Researcher: The target is the photosystem II assembly factor Psb28: MGAMAEIQFIRGINEEVVPDVRLTRARDGSSGQAMFYFDNPKIVQEGNLEVTGMYMVDEEGEIVTRDVNAKFINGQPVAIEATYTMRSPQEWDRFIRFMDRYAASHGLGFQKSENS
The starting antibody Fv, numbered sequentially along each chain, is: VH: DVQLQESGPSLVKPSQTLSLTCSVTGDSSTSGYWSWIRKFPGNRLEYMGFVYNNGITNYNPSLKSRISITRDTSKNQYYLDLNSVTTEDTATYYCANQYFDYWGQGTLVTVSA VL: DIVLTQSPATLSVTPGNSVSLSCRASQSVYSSLHWYQQKSHESPRLLIKYASQSVSGIPSRFSGSGSGTDFTLSINSVETEDFGMYFCQQRNFLSATFGGGTKLEIK

Folding the sequences together gives this model.
Amino acid sequence: MGAMAEIQFIRGINEEVVPDVRLTRARDGSSGQAMFYFDNPKIVQEGNLEVTGMYMVDEEGEIVTRDVNAKFINGQPVAIEATYTMRSPQEWDRFIRFMDRYAASHGLGFQKSENS
Amino acid sequence: DVQLQESGPSLVKPSQTLSLTCSVTGDSSTSGYWSWIRKFPGNRLEYMGFVYNNGITNYNPSLKSRISITRDTSKNQYYLDLNSVTTEDTATYYCANQYFDYWGQGTLVTVSA
Amino acid sequence: DIVLTQSPATLSVTPGNSVSLSCRASQSVYSSLHWYQQKSHESPRLLIKYASQSVSGIPSRFSGSGSGTDFTLSINSVETEDFGMYFCQQRNFLSATFGGGTKLEIK
């Protein structure tokens, strides 16, 4: 059985580069964010600049964020940053289940802050 | 189904390194990472850390300076090293899969001079 | 870090009666809270996942409720085989933490 959780910038095309992921939360618990950093992702290497979203796909379906931005050096795209904002407990729980599956299949380059 | 078995010495001297092996048999494809947990004599459980199948680790901050978890994918084995042990490290050590629905039987390690 | 506080530390019950065990988190863990049973000389056994989801092979008398910071494990009509330690656990791809446990014993 192959990987069951994938991240895509174009529906149906898996991004092979594993991102660094950082989670933050508002102090009152009203919202939280996951910030993804893809260093030189496949879609950038292949010259595809039309990125309108990031799709987190697993057995439960799809989570979408449109907060996706390319990063440029000397006019050349070198990275993609994406932000997924969670505004309910249900969104947090769904996202955590996705990340558990994704991390299990791909591993993560996440570095835990000592004061997190 | 998957089966986990802890092995290693039952007695370790203070200041030495405690080294344990988790051997995994059966369908290990159900887990993307493997965890080490210990139970102290007072029945308190402490999560120690885990290793992803690709070798990336995550450690309990309280153990970060002393712990190393590694793996050998060809043997389907996962290793715990805990440095500079003291008598306070006496515990039963367990390994478990990602979802903690499969645990090893546990192995008691006593740290004593 | 997240601290899980379980209460009571010890609960004495006559078989046939129902009980509730409490787990409180120092900050919201949403529904990422799991319950385990550990009997003497055995490894822990997963009872309830994600606060309230059933686990295959676990008797239906075990149920879980709560979200956020306050969670309850309920045992309806306790049987003699249910005596032992009960632990709550918060976990995700970043970390895991266990509560201090509740000992369930015969009254």

Modeller: Every structure and every gain, loss or tie described here is a computational estimate, not a measurement.

Researcher: The first step makes light-chain Ser28→Asp and Tyr30→His in CDR-L1, and Tyr50→Asp in CDR-L2. Ser28's backbone hydrogen-bonds to target Arg25, Tyr30 lies against target Pro89 and Trp92, and Tyr50 against target Arg97. What happens to affinity?

Modeller: It is predicted to fall, and no reliable pose emerges. Shrinking two aromatic side chains may remove useful packing. The starting sequence remains the working design.

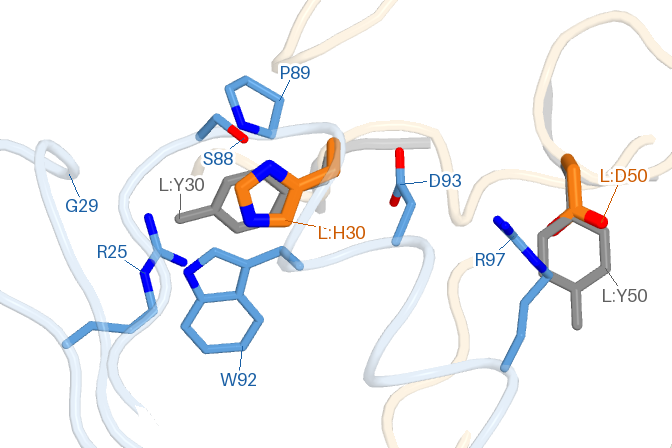
Light-chain Tyr30→His and Tyr50→Asp near target Pro89, Trp92 and Arg97, with old side chains gray, new ones orange and target residues blue. Only one of the repeated predictions is pictured each time, with dashes for its possible hydrogen bonds; the text follows the consensus of the predictions, so the two can differ.

Researcher: Take heavy-chain Tyr33→Arg, Ile56→Gly and Tyr99→Leu, one in each CDR. Tyr33 has no lasting contact, Ile56 grazes target Leu108 and Gly109, and Tyr99 grazes target Arg101. What is the expected outcome?

Modeller: Binding is likely much improved, and this becomes the working design. Arg33 forms a salt bridge with target Asp100 and packs against target Ala104, while Gly56 and Leu99 make no persistent contact. The pose shifts, and light-chain Tyr30 and Ser31 gain hydrogen bonds to target Arg25 and Arg97, respectively. Charge pairing plausibly helps, but no edit can take sole credit.

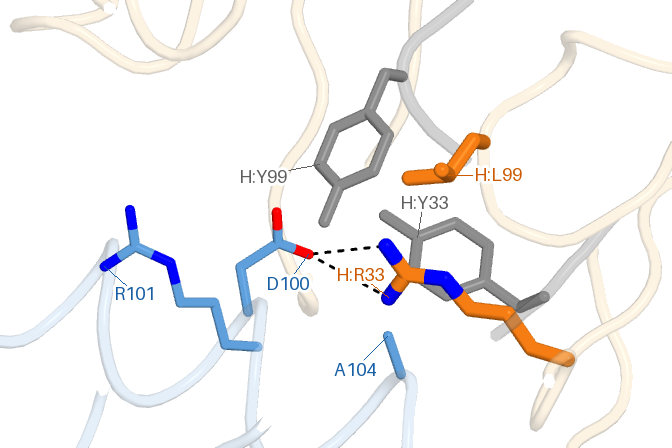
Heavy-chain Tyr33→Arg and Tyr99→Leu near target Asp100, Arg101 and Ala104.

Researcher: Light-chain Gln53, in CDR-L2, hydrogen-bonds to target Glu60 and Arg101. Is Gln53→Asn worth synthesizing for tighter binding?

Modeller: No, it is predicted to bind far worse, with no dependable pose. Asparagine keeps the amide but is one carbon shorter, perhaps too short to reach those partners.

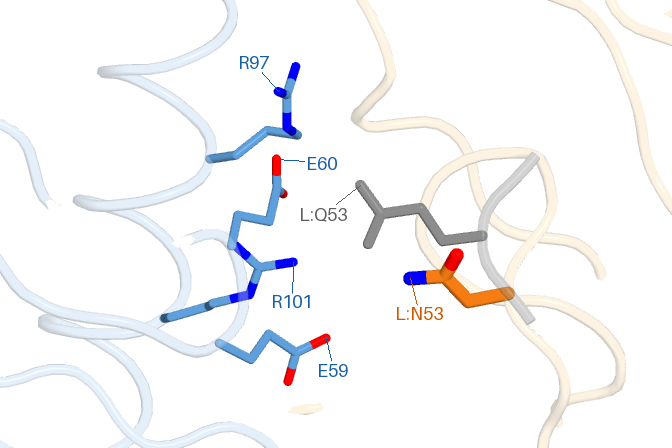
Light-chain Gln53→Asn near target Glu60 and Arg101.

Researcher: Heavy-chain Asn54, in CDR-H2, brushes target Gly107 and Leu108. Is Asn54→Asp likely to be harmful?

Modeller: Yes, severely so in the prediction, which finds no convincing pose. Such light contacts explain little, though a negative charge may sit badly beside this uncharged loop.

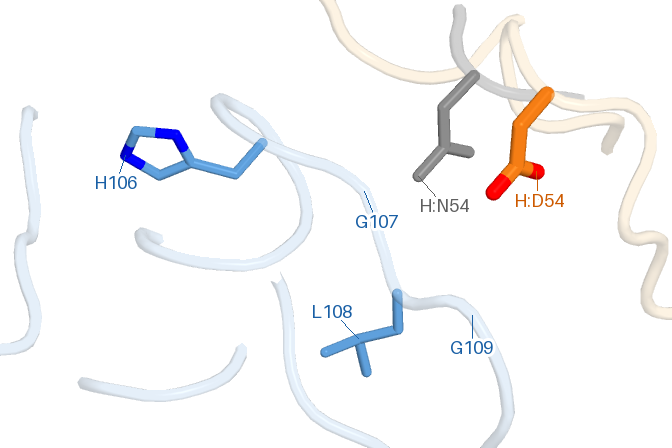
Heavy-chain Asn54→Asp near target Gly107 and Leu108.

Researcher: Light-chain Tyr30 now touches target Arg25, Pro89, Trp92 and Asp93. In CDR-L3, Asn92 meets target Ile96 and Leu94 meets target Ser113. Is binding better after Tyr30→Asp, Asn92→Gly and Leu94→Phe?

Modeller: No, it is computed to be much worse, and the pose is uncertain. Aspartate replaces a packing ring with a charge near target Asp93, but any of the three edits could be responsible.

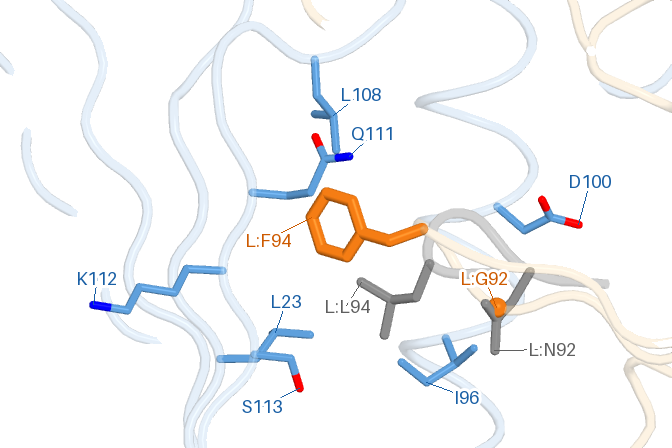
Light-chain Asn92→Gly and Leu94→Phe near target Ile96 and Ser113.

Researcher: Heavy-chain Gln98, in CDR-H3, rests against target Ala104. Does Gln98→Ala strengthen the hold?

Modeller: Yes, predicted binding strengthens, so the edit joins the working design. Alanine keeps the same contact, suggesting that a methyl group suffices here and avoids confining a flexible polar side chain.

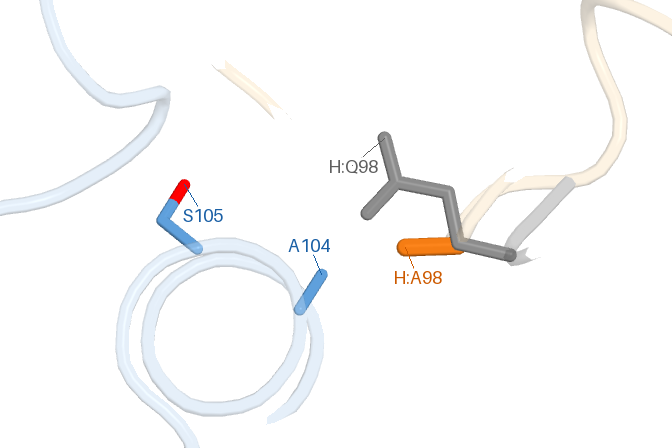
Heavy-chain Gln98→Ala near target Ala104 and Ser105.

Researcher: Heavy-chain Asp27, in CDR-H1, skims target Met1, while light-chain Ser31, in CDR-L1, hydrogen-bonds to target Asp93 and Arg97. What do Asp27→Glu and Ser31→Tyr do to affinity?

Modeller: They lower it sharply in the model, leaving no trustworthy pose. Tyrosine may be too bulky for serine's close hydrogen bonds, although its effect isn't isolated.

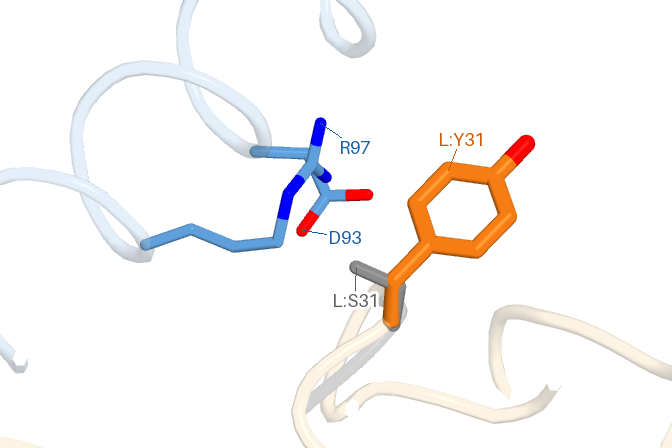
Light-chain Ser31→Tyr near target Asp93 and Arg97.

Researcher: Consider heavy-chain Ser31→Ala and Arg33→Ala with light-chain Ser32→Arg, all in the first CDRs. Ser31 grazes target Ala104 and Ser105, Arg33 pairs with target Asp100, and Ser32 grazes target Asp93 and Ile96. How should this compare with the working design?

Modeller: Binding is likely greatly impaired. Heavy-chain Ala33 gains a backbone hydrogen bond with target Ala104 but loses the salt bridge. Light-chain Arg32 packs against target Ile96, and light-chain Asn92 loses that contact. Removing one large side chain or accommodating another could be the cost.

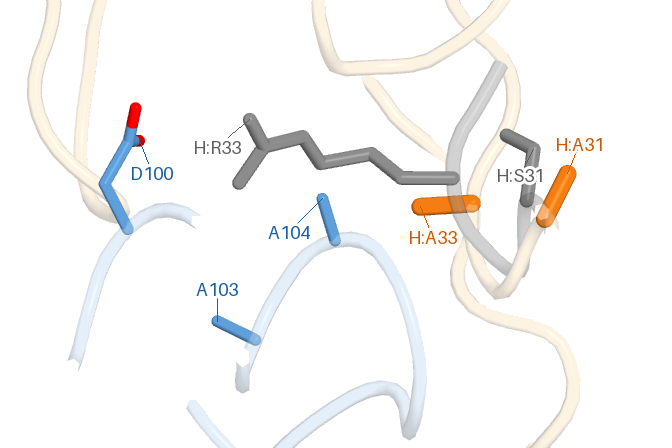
Heavy-chain Ser31→Ala and Arg33→Ala near target Asp100, Ala103 and Ala104.

Researcher: Light-chain Leu94 now has no consistent target contact. Is Leu94→Gly worth making?

Modeller: Probably not; predicted binding is about the same, so leucine stays. Glycine brushes target Asp100. Light-chain Phe93 loses its contact with target Leu23 and its hydrogen bond to Asp100, but heavy-chain Arg33 gains a hydrogen bond to target Ala103's backbone. Gains and losses may cancel.

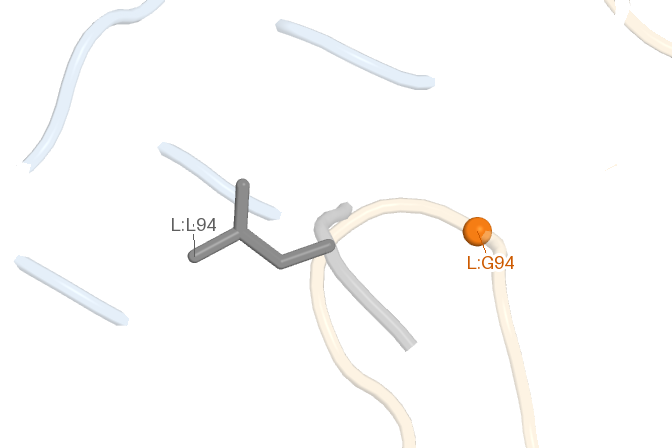
Light-chain Leu94→Gly, with no target residue close enough to draw.

Researcher: Light-chain Tyr30 still covers target Pro89 and Trp92 and hydrogen-bonds to Arg25. Light-chain Tyr50 lies against target Arg97 and Arg101 and hydrogen-bonds to Asp100. Are Tyr30→Arg and Tyr50→Phe likely to hurt?

Modeller: Yes, the expected loss is large, with no settled pose. Arginine might repel target Arg25, and phenylalanine lacks the hydroxyl that could bond to Asp100. Either may matter.

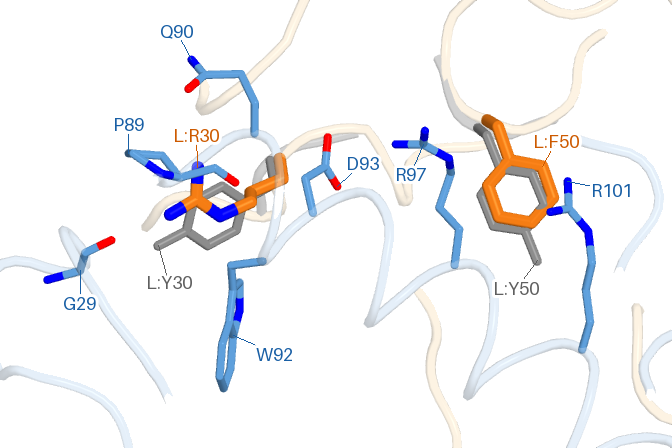
Light-chain Tyr30→Arg and Tyr50→Phe near target Pro89, Trp92 and Arg97.

Researcher: Back to light-chain Leu94, which lacks a steady partner. Is binding better after Leu94→Phe alone?

Modeller: No, it is predicted to be far worse, without a credible pose. Since glycine is tolerated, the ring may simply lack room. This edit could also account for the loss in the earlier triple containing it.

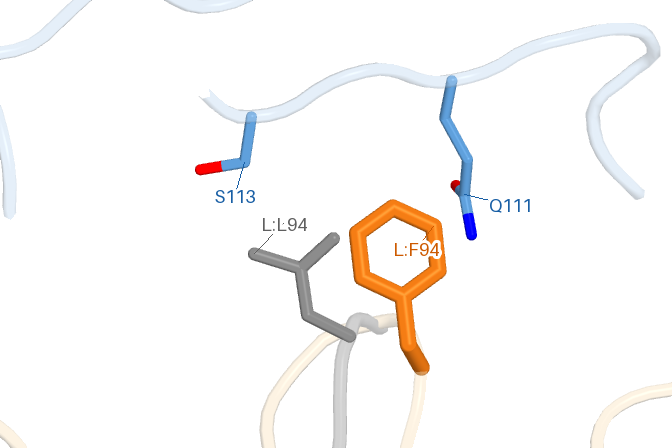
Light-chain Leu94→Phe near target Gln111 and Ser113.

Researcher: Heavy-chain Ala98 and Leu99 both touch target Ala104, and Leu99 also reaches target Met4. Do Ala98→Asn and Leu99→Phe tighten the grip?

Modeller: No, modelled binding weakens. Asn98 adds a hydrogen bond to Ala104's backbone and Phe99 reaches target Arg101, but heavy-chain Thr30 loses its backbone hydrogen bond to target Ser105. Larger side chains may nudge the heavy chain out of place.

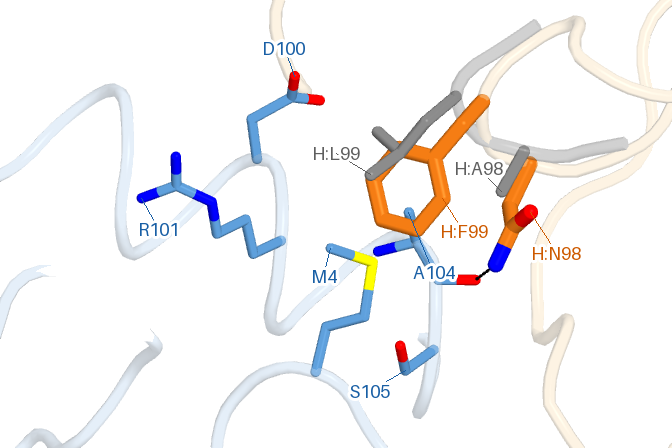
Heavy-chain Ala98→Asn and Leu99→Phe near target Met4, Arg101 and Ala104.

Researcher: Heavy-chain Ser29, in CDR-H1, skims target Met1. Light-chain Phe93, in CDR-L3, nestles among target Leu23, Ile96, Met99, Asp100, Ala103 and Leu108. How do Ser29→Ala and Phe93→Val affect affinity?

Modeller: Predicted affinity drops steeply. Neither new residue keeps a stable contact, and the pose moves. The likelier cause is that valine cannot fill this largely hydrophobic pocket.

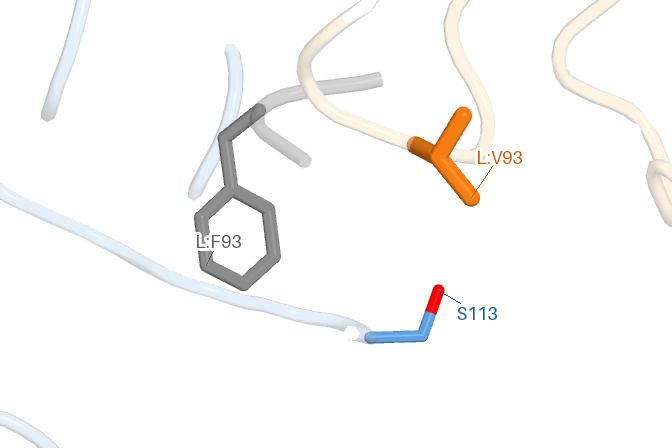
Light-chain Phe93→Val, with target Ser113 drawn.

Researcher: Heavy-chain Tyr52, in CDR-H2, lies against target Ala103 and Gly107. Light-chain Ser32 grazes target Asp93 and Ile96, and light-chain Asn92 packs against Ile96. What do you expect from Tyr52→Phe, Ser32→Asp and Asn92→Gln?

Modeller: Binding is likely much impaired, and no clear pose forms. Aspartate beside target Asp93 could be repelled, but the three effects can't be separated.

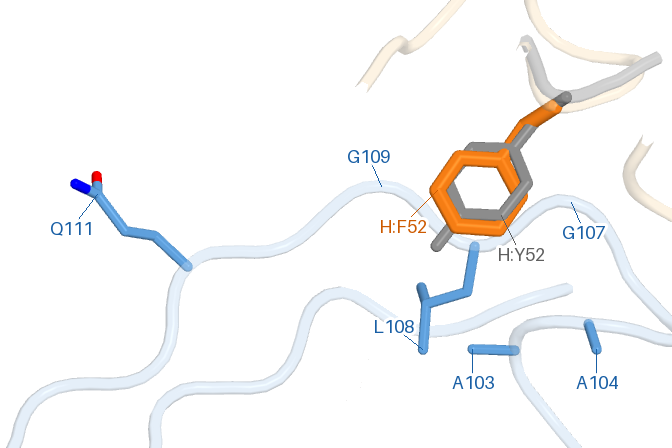
Heavy-chain Tyr52→Phe near target Ala103 and Gly107.

Researcher: Heavy-chain Asp27 only brushes target Met1, while light-chain Arg91, in CDR-L3, forms a salt bridge with target Asp100. Is Asp27→Gln with Arg91→Lys worth synthesizing?

Modeller: No, the prediction is far weaker binding. Lys91 keeps the salt bridge and Gln27 has no regular contact. Heavy-chain Thr30 loses target Ser105, and light-chain Asn92 loses target Ile96. These changes don't readily explain so large a drop.

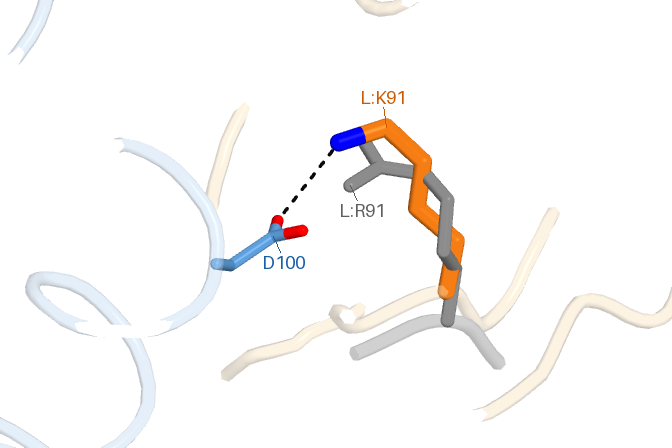
Light-chain Arg91→Lys near target Asp100.

Researcher: Heavy-chain Tyr52 still touches target Ala103 and Gly107, and light-chain Tyr30 touches target Arg25, Pro89, Trp92 and Asp93. Are Tyr52→Ala and Tyr30→Phe likely to be harmful?

Modeller: No, they are predicted to help, and both enter the working design. Light-chain Phe30 gives up the hydrogen bond but packs against Arg25, Pro89 and Trp92. Heavy-chain Ala52 keeps Gly107. Heavy-chain Arg33 loses its salt bridge, instead contacting target Ala103 and hydrogen-bonding to target Leu108's backbone, while heavy-chain Phe50 meets target Gly109. The smaller residue 52 may let that target loop approach, though neither edit is isolated.

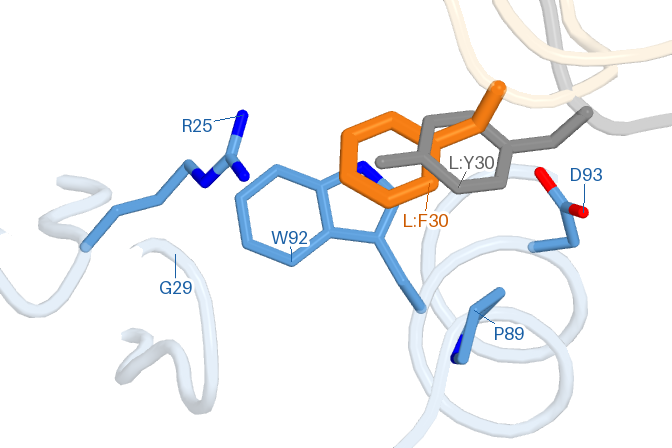
Light-chain Tyr30→Phe near target Arg25, Pro89 and Trp92.

Researcher: Which design is best overall?

Modeller: That one, with a confidently modelled interface and far better predicted binding than the start. It carries heavy-chain Tyr33→Arg, Tyr52→Ala, Ile56→Gly, Gln98→Ala and Tyr99→Leu, plus light-chain Tyr30→Phe: VH: DVQLQESGPSLVKPSQTLSLTCSVTGDSSTSGRWSWIRKFPGNRLEYMGFVANNGGTNYNPSLKSRISITRDTSKNQYYLDLNSVTTEDTATYYCANALFDYWGQGTLVTVSA VL: DIVLTQSPATLSVTPGNSVSLSCRASQSVFSSLHWYQQKSHESPRLLIKYASQSVSGIPSRFSGSGSGTDFTLSINSVETEDFGMYFCQQRNFLSATFGGGTKLEIK

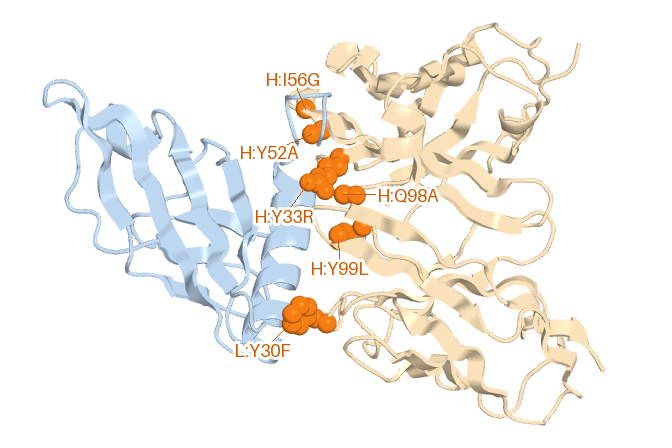
The whole final complex, with the target pale blue, the binder pale orange and side chains that differ from the start as orange spheres.

Researcher: What does this target want from a binder?

Modeller: The predictions favor light-chain aromatics: Phe93 in the pocket around target Leu23, Ile96, Met99 and Leu108, and Phe30 against target Pro89 and Trp92. They favor polar partners for the target's acids, with light-chain Ser31 at Asp93 and light-chain Tyr50 and Arg91 at Asp100.

On the heavy chain, they favor Arg33 reaching toward target residues 103 to 108, alanine at 52 and 98, and leucine at 99. Much of this rests on combined edits. The clearest things to avoid come from single edits: shortening light-chain Gln53, putting a negative charge at heavy-chain 54, and placing a bulky ring at light-chain 94.